One tyrosine stands out on the target's helical surface, lying against both the CDR1 and CDR2 loops of the starting nanobody. The target is a tetratricopeptide repeat protein from Methanospirillum sp., or possibly one domain of it.

Target: MLPAGIATASPGLEGPVVDAVSFYNQAVDAAENGSYEEALVLVDKSLQIKPDFYLAQITKAGLLSRKGDYDEAEVLLKKAEQNHKDNPYILAAMASLYIET

Starting nanobody: EVQLVESGGGLVQTGDSLRLSCAASGSNLRLYPSAWFRQAPGKQRELVARVFPVFGTDYADFAKVRFTISRDTAKQTVYLQMSSLRPEDTAVYYCAVGEEEYDYWGQGTQVTVSS

Structure prediction before any mutation:
């Protein structure tokens, strides 16, 4: 049985997109269990595959905010907003970040 | 298939509190934004509150002080705690889960606030 954590892409379908969603799902699960450092690693893997995955971008900003890295979270959300102008989820995340700072 | 069932609505008086619940099945609510919307007679449906996985919450201006959205992801349930209710809060309240368009909706629960 192959060990967990070895990701072999399935190139027959839109594998990179599927793999990005899988890493995002794992990141959310880890964060909800309180494993925020693991969640950050997983969300970065998702963004390595799909850099403009806005749900992963928002989640990473949230993880950074929980660590107190508010400047990095702001930079990330501003970049996401440039690629997804007027996206209500990105705008709401930016507003939440300003309240915390 | 995702099914959302709201409960907790009813007739209350001005100043009362209510807690709405939305039980979800057939979905992984952890992964997507969850929200409450409301629609009063003759008005457009409007956002009340939404919660993002991991990140936090977003509220309409009228709800920022008086309402709290939350989730219990283990029970796949979304809540809306409403306090200091006013007659203008009278509406059908809908739970929504989904991507940006909130493609999954419950049947709605009526909240009626009397003077």
């Amino acid at each position: 049985m192959l060990p967990a954590g070895i990701a072999t892409a399935s190139p027959g379908l839109e594998g990179p997109v599927v793999d990005a969603v899988s890493f995002y799902n794992q990141a959310v699960d880890a964060a909800e269990n309180g494993s925020y450092e693991e969640a950050l690693v997983l969300v970065d893997k998702s963004l390595q595959i799909k850099p403009d995955f806005y749900l992963a971008q928002i989640t990473k900003a949230g993880l950074l905010s929980r660590k107190g890295d508010y400047d990095e979270a702001e930079v990330l959300l501003k970049k996401a907003e440039q690629n997804h102008k007027d996206n209500p989820y990105i705008l709401a995340a930016m507003a939440s970040l300003y309240i915390e700072t | 298939e995702v099914q959302l069932v709201e409960s907790g609505g009813g007739l209350v008086q001005t100043g009362d509190s209510l807690r709405l619940s939305c039980a979800a099945s057939g979905s992984n609510l952890r992964l997507y934004p969850s929200a409450w919307f409301r629609q009063a007679p003759g008005k457009q449906r409007e956002l009340v509150a939404r919660v993002f996985p991991v990140f936090g919450t977003d509220y309409a201006d009228f709800a920022k002080v008086r309402f709290t959205i939350s989730r219990d992801t283990a029970k796949q349930t979304v809540y809306l705690q409403m306090s200091s209710l006013r007659p203008e809060d009278t509406a059908v309240y809908y739970c929504a889960v989904g991507e940006e368009e909130y493609d999954y909706w419950g049947q709605g629960t009526q909240v009626t606030v009397s003077s």

That tyrosine is the target's Tyr89; numbering is sequential along each chain, with no antibody scheme applied. All structures, and all verdicts on binding, are computed rather than measured.

## Mutant 1: position 100

Aspartate goes in place of the binder's Glu100, a CDR3 residue resting on target Tyr54. Predicted affinity stands about level with the starting design's, and the swap is not kept. The mutant's placement is uncertain, so the shorter acid's contacts are unknown.

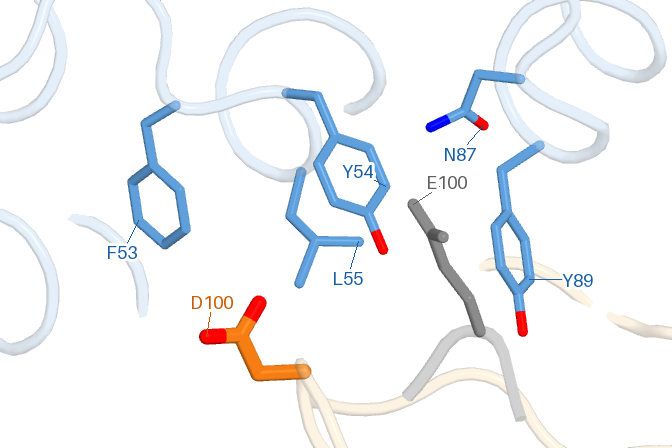
Aspartate in place of Glu100 near target Tyr54 and Leu55, with the old side chain gray, the new orange and the target blue. The close-ups each come from a single predicted structure, whose polar contacts are dashed; the discussion ignores those that don't recur across predictions.

## Mutant 2: positions 52 and 55

In the binder's CDR2, lysine replaces Phe52, which lies on target Tyr89 and Ala92, and leucine replaces Phe55, whose target neighbors include Ile58, Gly62 and Leu77. With these swaps, the binder is expected to bind worse. No reliable structure emerges. Lysine may suit this nonpolar patch poorly, but neither swap is tested alone.

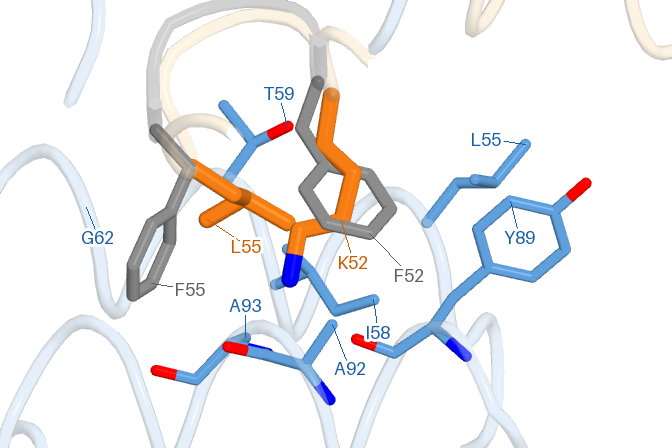
Lysine and leucine in place of Phe52 and Phe55, near target Ile58, Tyr89 and Ala92.

## Mutant 3: position 102

Phenylalanine takes the place of the binder's Tyr102, which has no consistent target contact in CDR3. The mutant is computed to bind about as strongly as the starting design, which stays. The new ring also makes no steady contact, so the lost hydroxyl probably matters little.

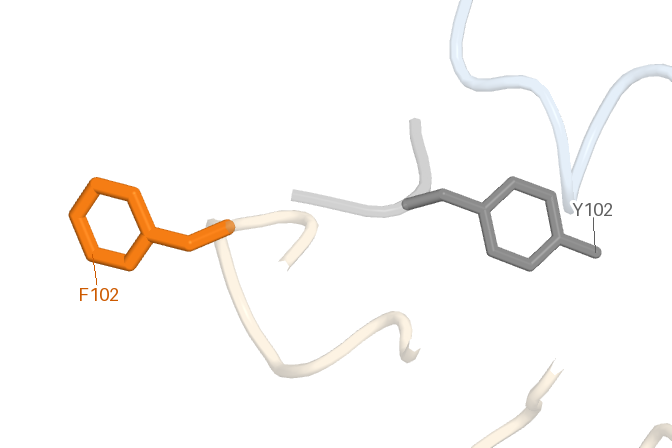
Phenylalanine in place of Tyr102, with no target residue near enough to draw.

## Mutant 4: position 54

Tyrosine replaces the binder's Val54, which nestles from CDR2 against target Ala31, Thr59 and Leu63. This mutant is predicted to lose affinity. Its position on the target is unresolved, though a hydroxyl might be hard to accommodate among these largely nonpolar neighbors.

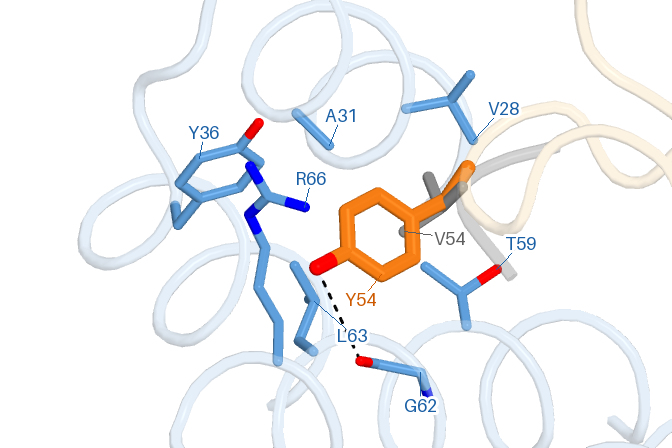
Tyrosine in place of Val54, beside target Ala31, Thr59 and Leu63.

## Mutant 5: position 33

Arginine goes in place of the binder's Pro33, a CDR1 residue leaning on target Tyr89. Modelled association seems to deteriorate. There are no dependable contacts to inspect, but losing proline's compact, rigid ring may unsettle the loop.

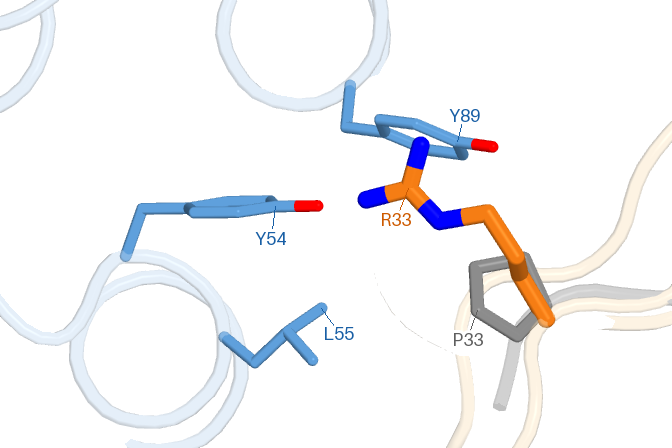
Arginine in place of Pro33, near target Tyr54, Leu55 and Tyr89.

## Mutant 6: positions 54 and 101

Leucines replace both the binder's Val54, against target Ala31, Thr59 and Leu63, and its Glu101, which lacks a steady partner. The pair appears detrimental to predicted binding. Without a trustworthy structure, the loss cannot be explained or assigned to either swap.

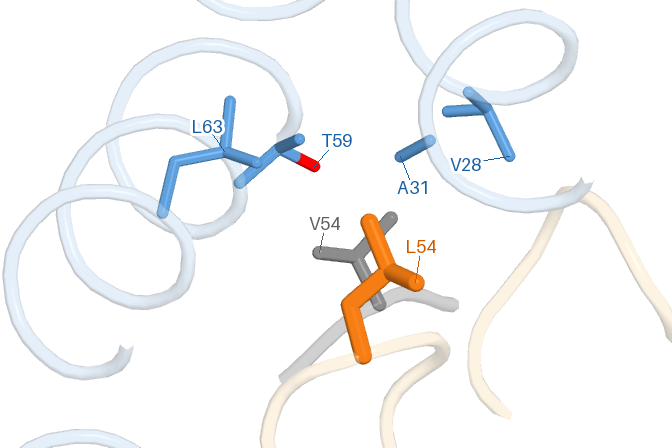
Leucine in place of Val54, among target Val28, Ala31, Thr59 and Leu63.

## Mutant 7: positions 30 and 33

In the binder's CDR1, glutamine replaces Arg30, which forms salt bridges with target Asp29 and Glu32, and glycine replaces Pro33, on target Tyr89. Computed affinity falls below the starting design's. The binding geometry is uncertain; lost charge pairing, a looser backbone or both could be responsible.

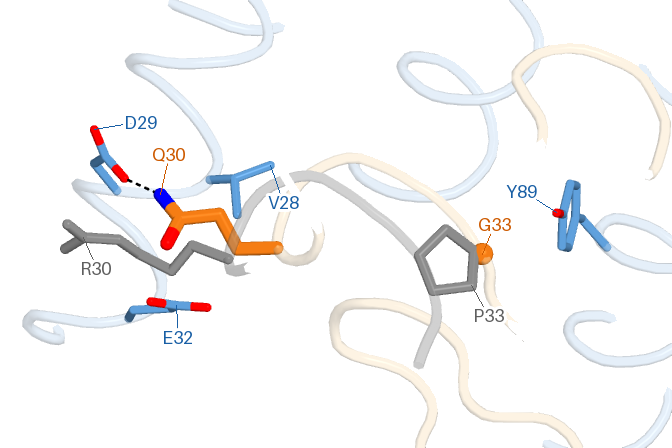
Glutamine and glycine in place of Arg30 and Pro33, with target Asp29, Glu32 and Tyr89.

## Mutant 8: position 98

Valine goes in place of the binder's Gly98, which only grazes target Tyr89 from CDR3. The binder is now expected to bind better, and becomes the best design so far. Valine packs against target Leu55 and Tyr89, plausibly filling space that glycine leaves empty. The binder's Tyr32 also gains contact with target Tyr24 and a hydrogen bond to target Asn25, while its Glu101 reaches target Phe53.

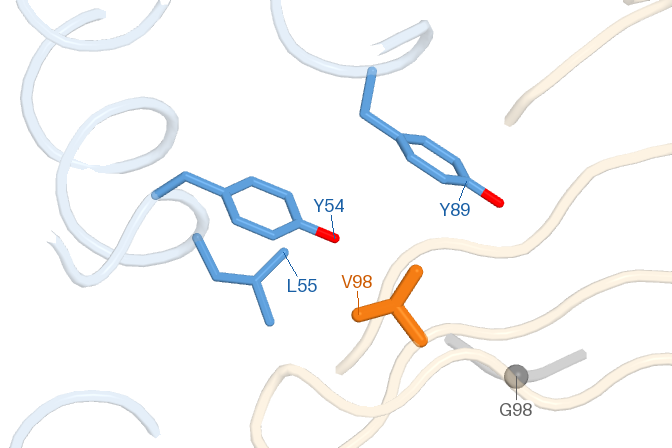
Valine in place of Gly98, beside target Tyr54, Leu55 and Tyr89.

## Mutant 9: positions 30 and 98

Leucine replaces the binder's Arg30, paired with target Asp29 and Glu32, and alanine replaces its Val98, on target Leu55 and Tyr89. The mutant is predicted to bind more weakly than the best design so far. Its placement is doubtful, but leucine cannot pair with acids and alanine offers less packing surface, so either could contribute.

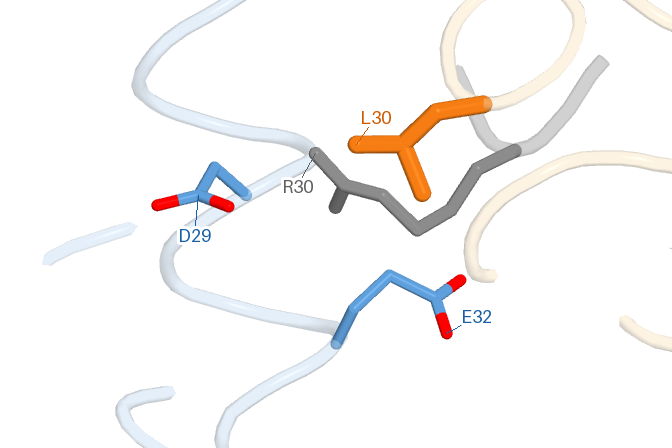
Leucine in place of Arg30, near target Asp29 and Glu32.

## Mutant 10: position 103

Asparagine takes the place of the binder's Asp103, which brushes target Tyr54 from CDR3. The mutant should roughly keep its affinity, according to the prediction, and is not adopted. Asparagine only skims target Tyr54 and Tyr89, suggesting that charge matters little at this edge.

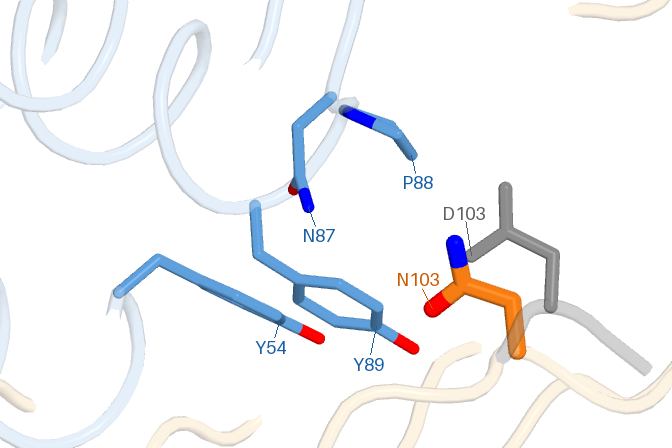
Asparagine in place of Asp103, near target Tyr54 and Tyr89.

## Mutant 11: positions 31 and 100

Phenylalanine replaces the binder's Leu31, which packs from CDR1 on target Asn25 and Val28, with a backbone hydrogen bond to target Tyr24. Valine replaces the binder's Glu100, now on target Val21. Modelled association seems to hold, and neither swap is retained.

The ring keeps leucine's contacts and adds target Asp29, while valine makes only glancing contact. The binder also loses the links from its Arg30 to target Glu32, its Tyr32 to target Asn25 and its Glu101 to target Phe53. Gains and losses may cancel.

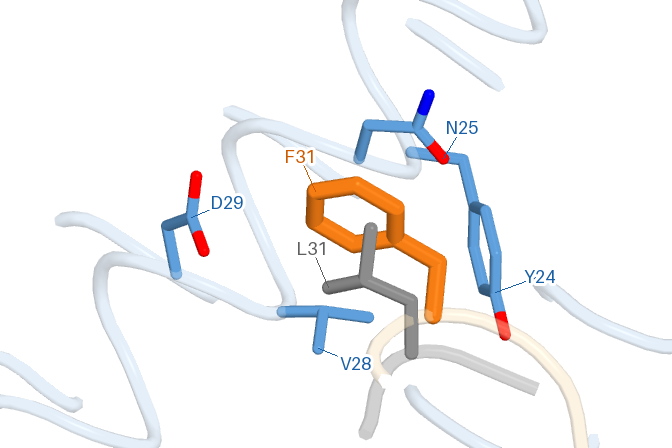
Phenylalanine in place of Leu31, with target Tyr24, Asn25, Val28 and Asp29.

## Mutant 12: positions 31 and 55

Phenylalanine again replaces the binder's Leu31, against target Asn25 and Val28, while isoleucine replaces its Phe55, now on target Ala61, Gly62, Ala93 and Ser96. The pair appears highly beneficial to predicted binding, and both swaps are carried forward.

The new ring again reaches target Asp29, but isoleucine only brushes target Ile58, Thr59 and Gly62, and the binder's Arg30 loses its salt bridge to target Glu32. These contacts do not explain so large a gain, and neither swap can take sole credit.

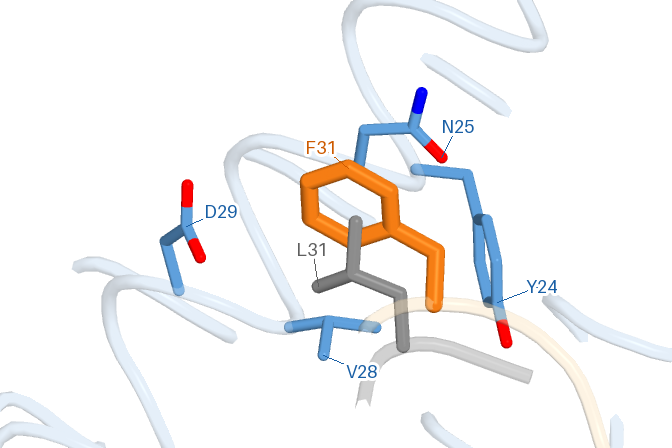
Phenylalanine in place of Leu31, beside target Asn25, Val28 and Asp29.

## Mutant 13: positions 31 and 98

Arginine replaces the binder's Phe31, on target Asn25, Val28 and Asp29, and asparagine replaces its Val98, on target Leu55 and Tyr89. Predicted affinity stands far below that of the best design so far. No arrangement is credible enough to inspect, but both swaps put polar groups where nonpolar packing probably helps.

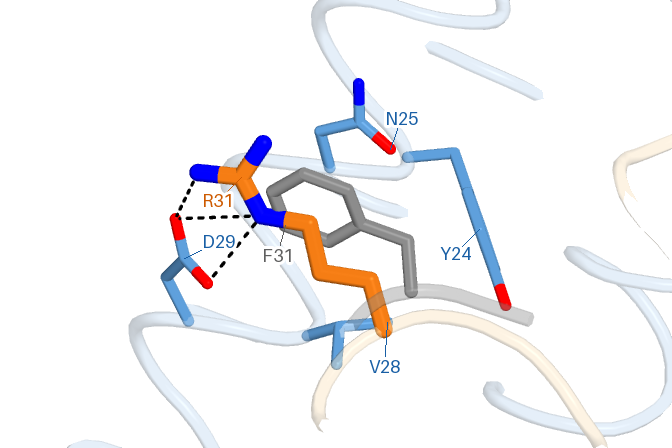
Arginine in place of Phe31, near target Tyr24, Asn25, Val28 and Asp29.

## Mutant 14: position 54

Phenylalanine goes in place of the binder's Val54, now touching target Val28, Ala31 and Thr59. The binder is expected to bind better, and this becomes the best design so far.

The ring spreads across target Ala31, Tyr36, Gly62, Leu63 and Arg66, and its backbone hydrogen-bonds to target Glu32. Broader packing is the likely benefit. Tyrosine's earlier setback may reflect its hydroxyl, although it was tried on a different background.

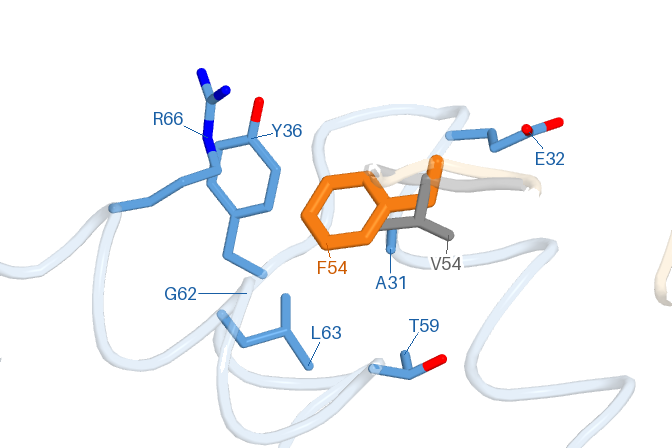
Phenylalanine in place of Val54, among target Ala31, Tyr36, Leu63 and Arg66.

## Mutant 15: positions 31 and 54

Leucine returns in place of the binder's Phe31, on target Asn25, Val28 and Asp29, and valine in place of its Phe54, which extends to target Tyr36 and Arg66. The mutant is computed to bind far more weakly.

Leucine no longer reaches target Asp29, and valine retreats to target Val28, Ala31 and Leu63, without the backbone hydrogen bond. The binder's Ile55 gains target Gly62, but its Phe52 leaves target Tyr89. Reduced aromatic coverage probably accounts for the drop.

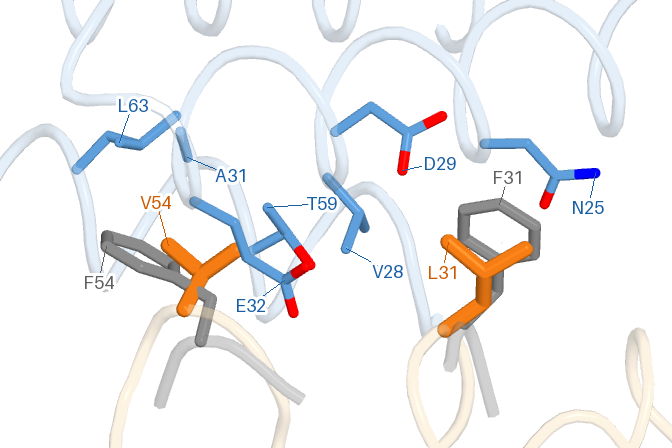
Leucine and valine in place of Phe31 and Phe54, with target Val28, Asp29, Ala31 and Leu63.

## Mutant 16: position 33

Alanine replaces the binder's Pro33, now against target Leu55 and Tyr89. The mutant is predicted to lose a great deal of affinity. Alanine keeps only the tyrosine contact. Since every replacement tried here comes with weaker predicted binding, proline may provide both packing and loop shape.

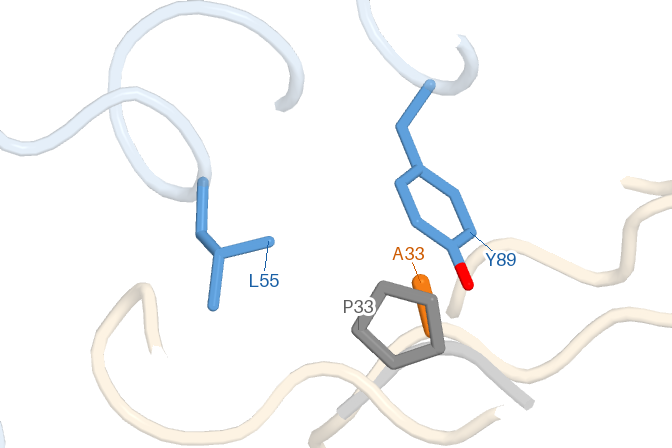
Alanine in place of Pro33, beside target Leu55 and Tyr89.

## What the target wants

The best design overall is mutant 14, carrying Phe31, Phe54, Ile55 and Val98. It has a confidently modelled interface and is predicted to bind far better than the starting nanobody.

Final design: EVQLVESGGGLVQTGDSLRLSCAASGSNLRFYPSAWFRQAPGKQRELVARVFPFIGTDYADFAKVRFTISRDTAKQTVYLQMSSLRPEDTAVYYCAVVEEEYDYWGQGTQVTVSS

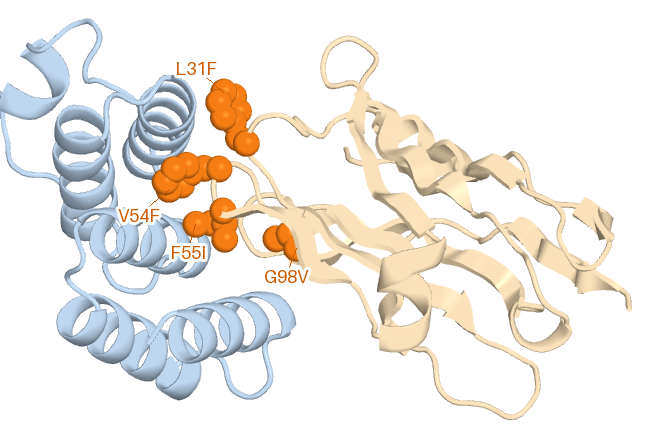
The final complex, with the target pale blue, the binder pale orange and side chains differing from the start as orange spheres.

The predictions favor nonpolar cover over target Leu55 and Tyr89, supplied by the binder's rigid Pro33, branched Val98 and aromatic Phe52. They also favor phenylalanine at binder position 54, reaching target Tyr36 and Leu63. Phenylalanine at binder position 31, over target Val28, is favored together with isoleucine at 55, beside target Ile58. Among polar contacts, the favored design pairs its Arg30 with target Asp29, its Tyr32 with target Asn25 and its Glu101 with target Lys50.

Conservative swaps at binder positions 100, 102 and 103 make little predicted difference. The predictions argue against replacing the binder's Pro33 or putting tyrosine at its position 54. More tentatively, since the evidence comes from paired swaps, they disfavor removing the binder's charge at 30 or placing polar side chains at 31, 52 and 98.